# Side-chain changes in a minibinder for a PepSY domain-containing protein

The target is a PepSY domain-containing protein from Hyphomicrobiales.

Target sequence: MSRRILCVLFALACGGAPLTAQAQETPKDIIAAHVRLQGYKCDAPKSARRDAAASRPGEAVWIIACENGSYKVRLIPNMADVIEPF

Starting binder sequence: QLESAEERREFIRAMQPPWLNGELTPERRAIFRRAEEGDADAFRELIRIYSGSKRYQPFVRMWRRQLAALQ

This is the structural model for those sequences.
């Protein structure tokens, strides 16, 4: 008695998810884009952190540190961001 | 710990680009809402609309990653 199981051969369309450095979005990169869209300079964003104490429902506040300076960024859905250099 | 669907919607909504040219059209608003809900076609439409804009490229890259995560 023998039993051969031959599940072979499917083309491996599932290449998995390659985890490259640029495969993941980080908040600092997106917050930097918000800052730049509003006309402010943000060189080499270093960090971005959500400020829960300053945030309101629907209005997240982020603190971003760029090489050239720091910003408080209020994200208001469907409206222009409010940017405060500090 | 709550799972990622609600957190993903909150992230996408918070990270959409600001409105640079004034009023939000009903058509554009609907596309952004569909993207918040994880609609793959909404991400494709956003990528198509903004792919030619240098200023929007970080958002286009984000939408591409969200689209890829849905596949």
């Amino acid at each position: 008695m023998s039993r051969r199981i031959l599940c072979v051969l499917f083309a491996l369309a599932c290449g998995g998810a390659p985890l490259t450095a640029q495969a993941q979005e980080t908040p600092k990169d997106i917050i930097a884009a918000h800052v730049r869209l509003q006309g402010y300079k943000c060189d080499a964003p270093k960090s971005a952190r959500r400020d829960a104490a300053a945030s309101r429902p629907g209005e997240a506040v982020w603190i971003i540190a760029c090489e050239n300076g720091s910003y408080k960024v209020r994200l208001i859905p469907n409206m222009a961001d409010v940017i405060e250099p500090f | 710990q709550l799972e990622s669907a609600e957190e993903r919607r909150e992230f996408i909504r918070a990270m959409q680009p600001p409105w640079l040219n004034g009023e939000l059209t009903p058509e554009r608003r609907a596309i952004f809402r569909r993207a918040e809900e994880g609609d793959a076609d909404a991400f494709r439409e956003l990528i198509r609309i903004y792919s030619g804009s240098k200023r929007y490229q970080p958002f286009v890259r984000m939408w591409r990653r969200q689209l890829a995560a849905l596949q």

All structures and effects on binding described here come from computational prediction, not from experiments.

## A14D

Q: Binder Ala14, in helix 1, grazes the target's His34 and Leu75. What happens when it becomes a negatively charged aspartate?

A: The mutant underperforms the starting design in silico, so the start remains the template, the design on which changes are made. No reliable pose emerges. In this template's arrangement, a larger, charged group may fit poorly near the target's Leu75.

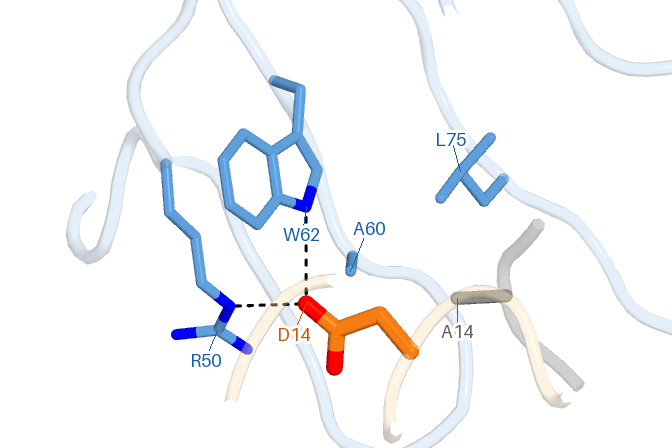
A14D, with the old side chain in gray, the new one in orange, and target Arg50, Ala60, Trp62 and Leu75 in blue. Throughout, dashed lines are the polar contacts of just the one model drawn; some don't hold up in repeat predictions, and the text doesn't count them.

## A14S/F59Y

Q: Binder Phe59, in helix 4, rests against target Ile30, Ala33, His34 and Leu37. What if it and the lightly touching Ala14 each gain a hydroxyl group?

A: The pair underperforms in silico and is dropped. Its placement is uncertain. Burying a hydroxyl without a partner could be costly, but neither change can be blamed individually.

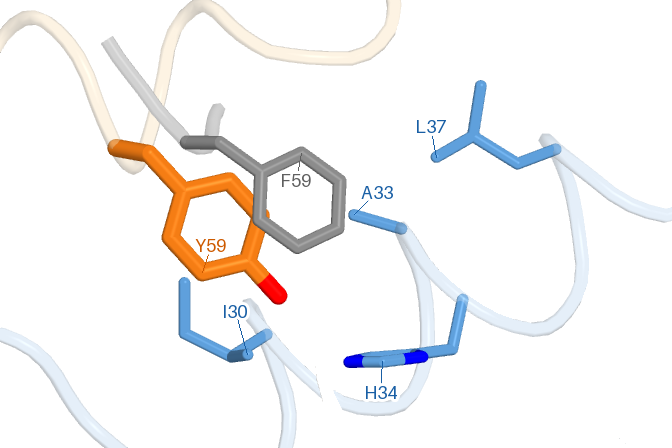
F59Y, laid onto the template's pose beside target Ile30, Ala33, His34 and Leu37.

## L24F

Q: Leu24, in a binder loop, lies against target Asn78. How does phenylalanine fare there?

A: L24F outperforms the template in silico and takes its place. Phe24 only brushes Asn78, but binder Trp19 gains a backbone-to-backbone hydrogen bond with target Met79. The ring may help indirectly, by settling the loop.

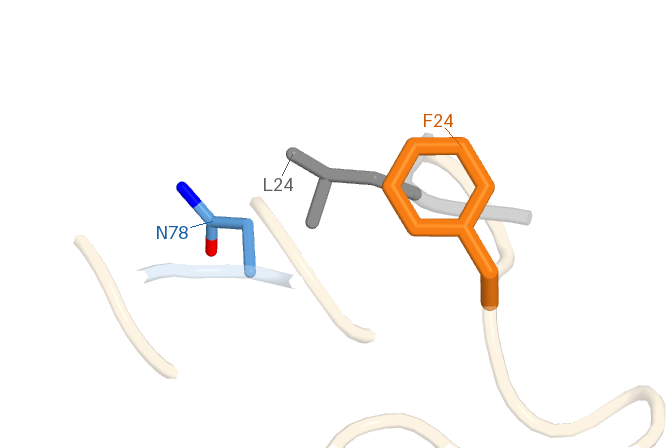
L24F beside target Asn78.

## E6Y

Q: Binder Glu6, in helix 1, has no lasting contact with the target. Does tyrosine make a difference?

A: The mutant is about level with the template in silico, and Glu6 stays. Tyr6 also finds no steady partner, which probably explains the indifference.

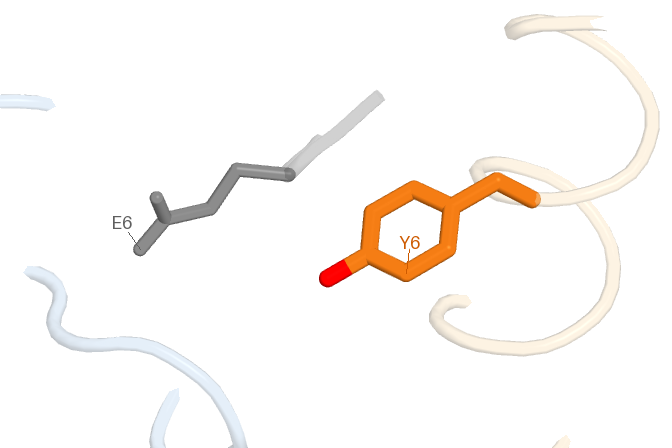
E6Y, with the old binder laid onto the new pose and no target residue near enough to draw.

## I12T

Q: Binder Ile12, also in helix 1, likewise lacks a steady target contact. What does the smaller, more polar threonine do?

A: It underperforms by a wide margin in silico and is discarded. The complex has no dependable pose, and interface contacts do not explain why. Ile12 may support the binder's own fold.

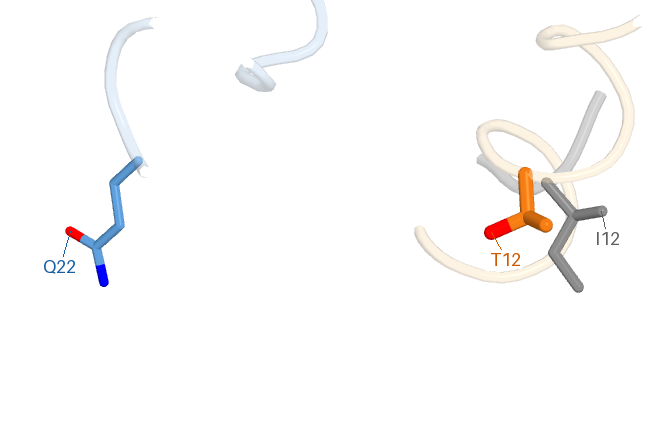
I12T near target Gln22.

## P58R

Q: Binder Pro58, in helix 4, sits against target Ala33. What follows from putting arginine there?

A: In silico, P58R falls far short of the template, so proline stays. The binder cannot be placed with confidence. A long, charged side chain probably suits this small nonpolar contact less well than a compact ring.

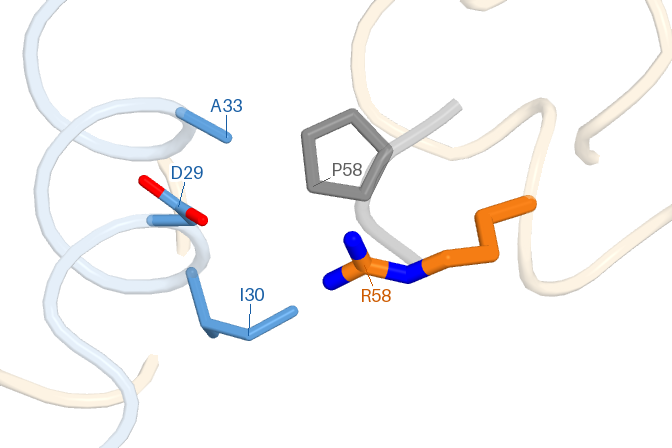
P58R, overlaid on the template's pose with target Asp29, Ile30 and Ala33.

## I12K

Q: How does binder Ile12, with no steady target partner, respond to becoming lysine?

A: This mutant heavily underperforms in silico and is set aside, again without a reliable pose. Lysine is comfortable in helices, so the problem it shares with threonine may be the loss of hydrophobic packing within the binder.

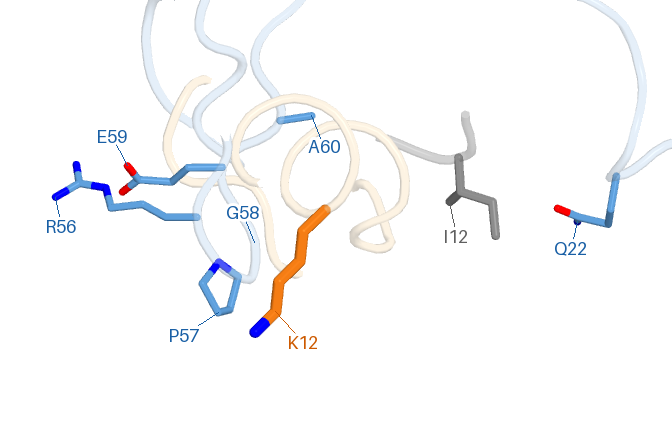
I12K, placed on the template's pose near target Gln22 and Arg56 through Ala60.

## P18H

Q: Pro18, in the binder's loop, nestles against target His34, Leu37 and Asp81. What is the effect of histidine?

A: P18H underperforms severely in silico, leaving the template unchanged. No convincing pose is found. Proline both restricts the backbone and offers a compact nonpolar surface, and histidine likely gives up both benefits.

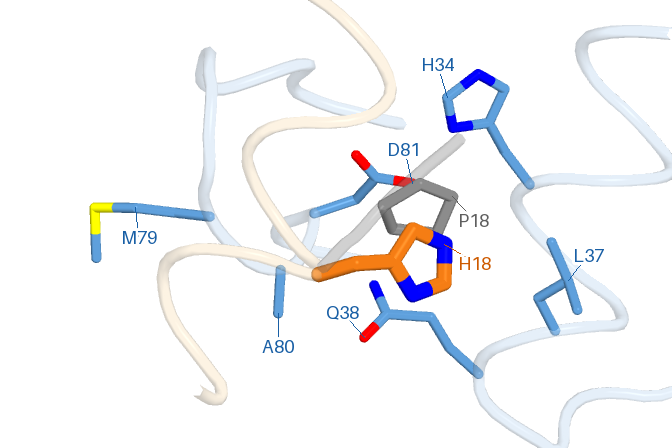
P18H, laid onto the template's pose among target residues including His34, Leu37 and Asp81.

## P18F

Q: What if binder Pro18 instead becomes phenylalanine, offering a nonpolar ring to the same target residues?

A: This too greatly underperforms in silico and is not kept. The pose is unresolved. Hydrophobicity alone seems insufficient, which points to proline's size or rigidity.

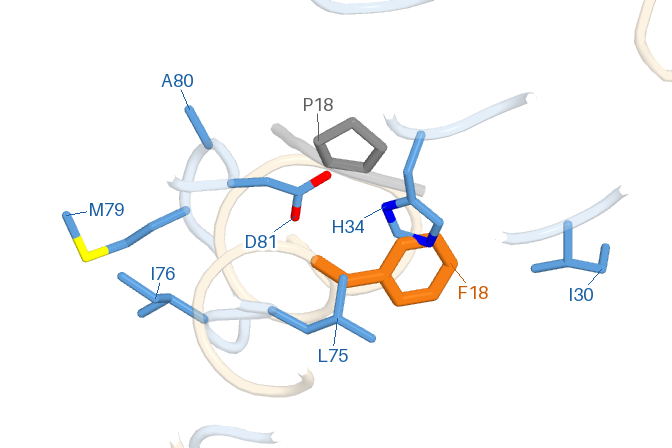
P18F, overlaid on the template's pose with target residues including His34, Leu75 and Asp81.

## F59K

Q: Binder Phe59 covers target Ile30, Ala33, His34 and Leu37. How does lysine compare?

A: The mutant underperforms sharply in silico, and Phe59 remains. There is no trustworthy pose to inspect. This largely nonpolar face of a target helix probably favors a broad ring over a flexible chain ending in a charge.

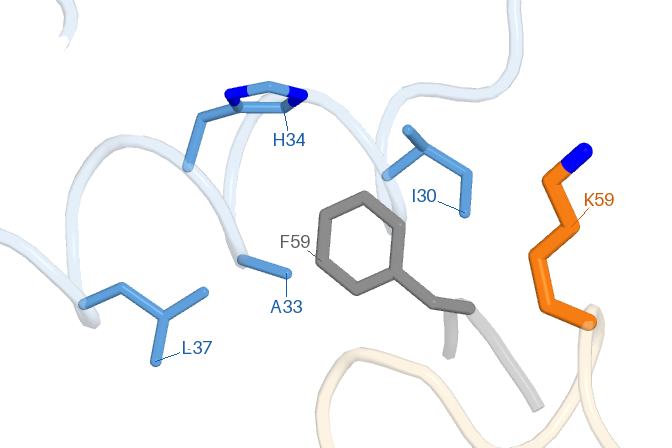
F59K, placed on the template's pose against target Ile30, Ala33, His34 and Leu37.

## W19P

Q: Binder Trp19, in the loop, contacts target Asn78 and Met79 and shares a backbone hydrogen bond with the latter. What does proline do in its place?

A: W19P outperforms in silico and joins L24F in the template. The pose shifts: Pro19 meets target Met79 and Ala80, while binder Glu10 forms a salt bridge with target Arg50. Consecutive prolines may stiffen the loop enough to offset the lost hydrogen bond.

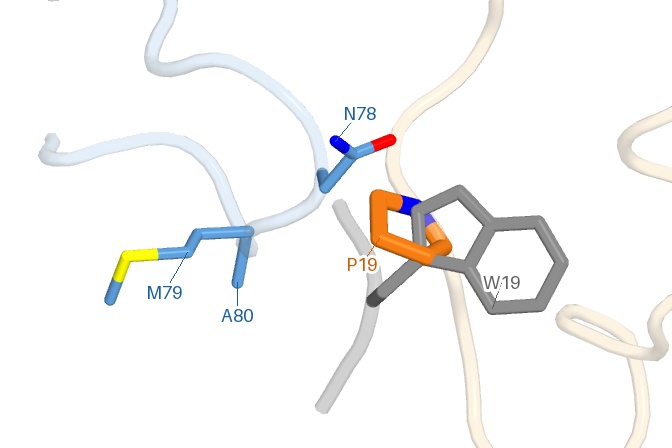
W19P beside target Asn78, Met79 and Ala80.

## P17S

Q: Pro17, in the same binder loop, makes only glancing contact with target His34 and Leu37. What happens with serine?

A: In silico, the mutant underperforms by a large margin, so Pro17 is retained. Its position on the target is uncertain. Such light contacts hardly explain the loss; more likely, proline holds its neighbors in shape.

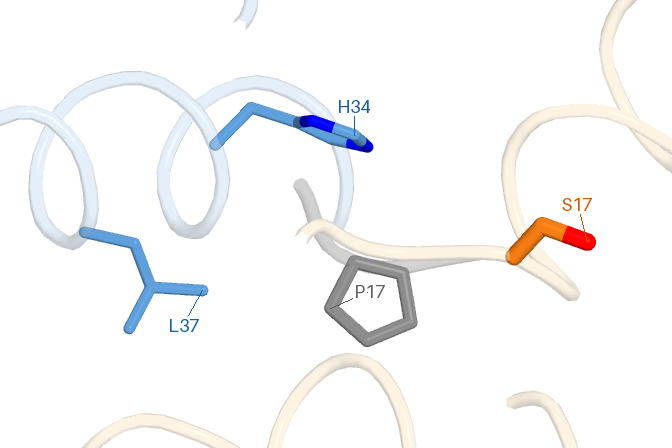
P17S, laid onto the template's pose near target His34 and Leu37.

## A14D/R65Q

Q: Binder Ala14 now makes a backbone hydrogen bond to target His34, and binder Arg65, in helix 4, skims target Gln22 and Thr26. What comes of changing them to aspartate and glutamine together?

A: The double mutant far outperforms the template in silico, and both changes are carried forward. The pose shifts again. Asp14 lies against target Ala60, while Gln65 contacts target Gln24 and Glu25 and hydrogen bonds to the Glu25 backbone.

Elsewhere, binder Arg13 gains contact with target Pro77, and binder Met15 with target Ile30 and Ile31. Binder Glu10 loses its salt bridge, and binder Pro19 leaves target Ala80.

A14D alone underperforms in the starting design, so its effect may depend on the altered loop, the new pose or Gln65. Neither change is tested alone on this template, so the credit belongs to the pair.

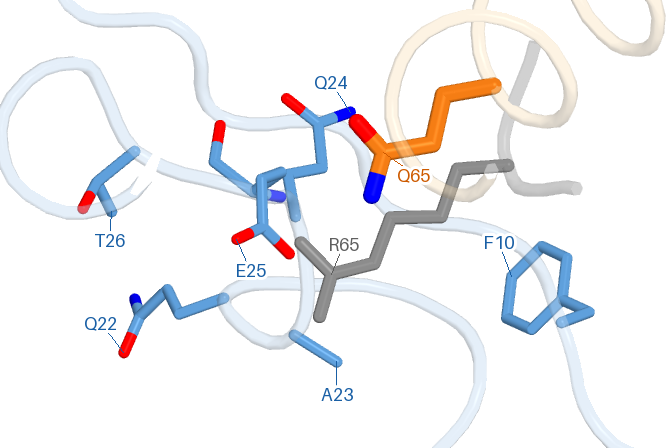
R65Q with target Phe10 and Gln22 through Thr26.

## R13S

Q: Binder Arg13, in helix 1, leans on target Pro77. How does the much shorter serine do?

A: R13S underperforms in silico and is not adopted. Ser13 has no steady target contact, although binder Phe11 picks one up with target Pro27. Arginine's long chain probably supplies the reach needed to meet Pro77.

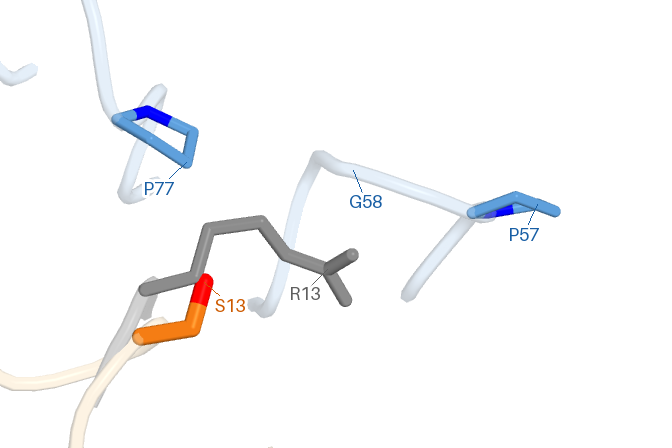
R13S near target Pro57, Gly58 and Pro77.

## P18E

Q: Binder Pro18 still sits against target His34, Leu37 and Asp81. What does glutamate bring?

A: It strongly underperforms in silico, and the template stands. Glu18 hydrogen bonds to the backbone of target Asn78 and Met79 and touches both, along with Ala80. However, binder Gln16 loses its backbone hydrogen bond to target His34, and binder Pro19 loses contact with target Asn78 and Met79. The new bonds apparently cannot make up for proline's fit and control of the loop.

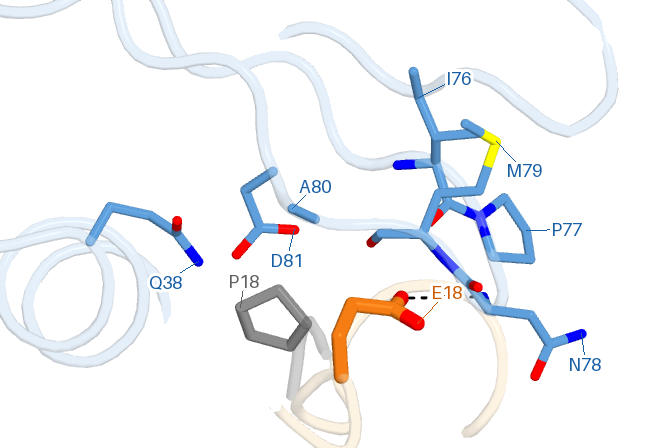
P18E with target Gln38 and Ile76 through Asp81.

## L20F

Q: Leu20, in the binder's loop, just reaches target Leu37. What does the larger phenylalanine do?

A: The mutant underperforms in silico, so leucine stays. Phe20 holds no lasting contact with the target. The contacts say little about why, though the ring may crowd the loop.

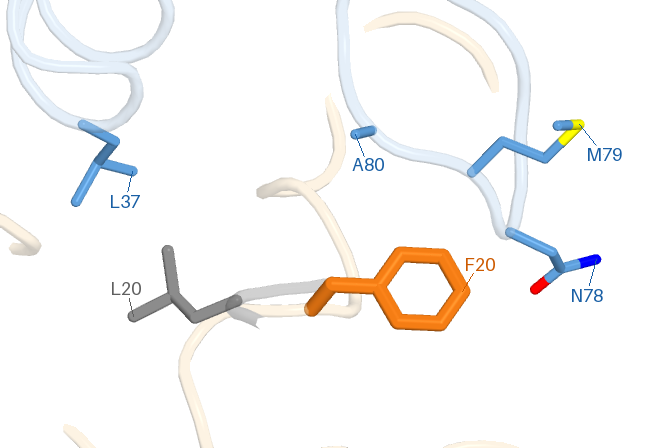
L20F near target Leu37, Asn78, Met79 and Ala80.

## What this target wants from a binder

The best design in the series is A14D/W19P/L24F/R65Q. It far outperforms the start in silico, and its interface is predicted with confidence.

Final binder sequence: QLESAEERREFIRDMQPPPLNGEFTPERRAIFRRAEEGDADAFRELIRIYSGSKRYQPFVRMWRQQLAALQ

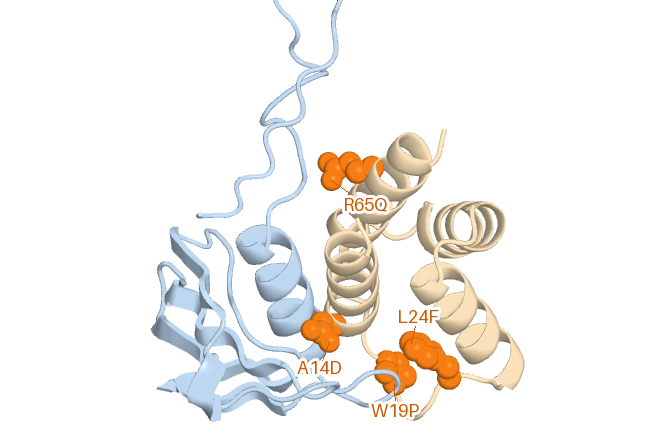
The final complex, with the target in pale blue, the binder in pale orange and side chains that differ from the start as orange spheres.

The predictions favor nonpolar cover for the target helix bearing Ile30, Ala33, His34 and Leu37. The binder supplies an aromatic Phe59 and a compact Pro58, with Met15 and Met62 on target Ile30 and Arg55 and Tyr56 on target Leu37. The backbone of binder Met15 and Gln16 hydrogen bonds to target His34.

They also favor a proline-rich binder loop at positions 17 to 19, running between that helix and target Asn78 and Met79. Pro18 outperforms every replacement tried. Phenylalanine is preferred to leucine at binder position 24, beside target Asn78, but the reverse holds at position 20.

At the edges, the modelled preference is for a long side chain at binder position 13 to reach target Pro77, and for Asp14 and Gln65 together, meeting target Ala60 and Glu25 respectively.

The predictions argue against arginine at binder position 58, lysine at 59, replacing Pro17 or Pro18, and making Ile12 polar. Ile12 and Pro17 suggest that a residue can matter greatly while hardly meeting the target at all.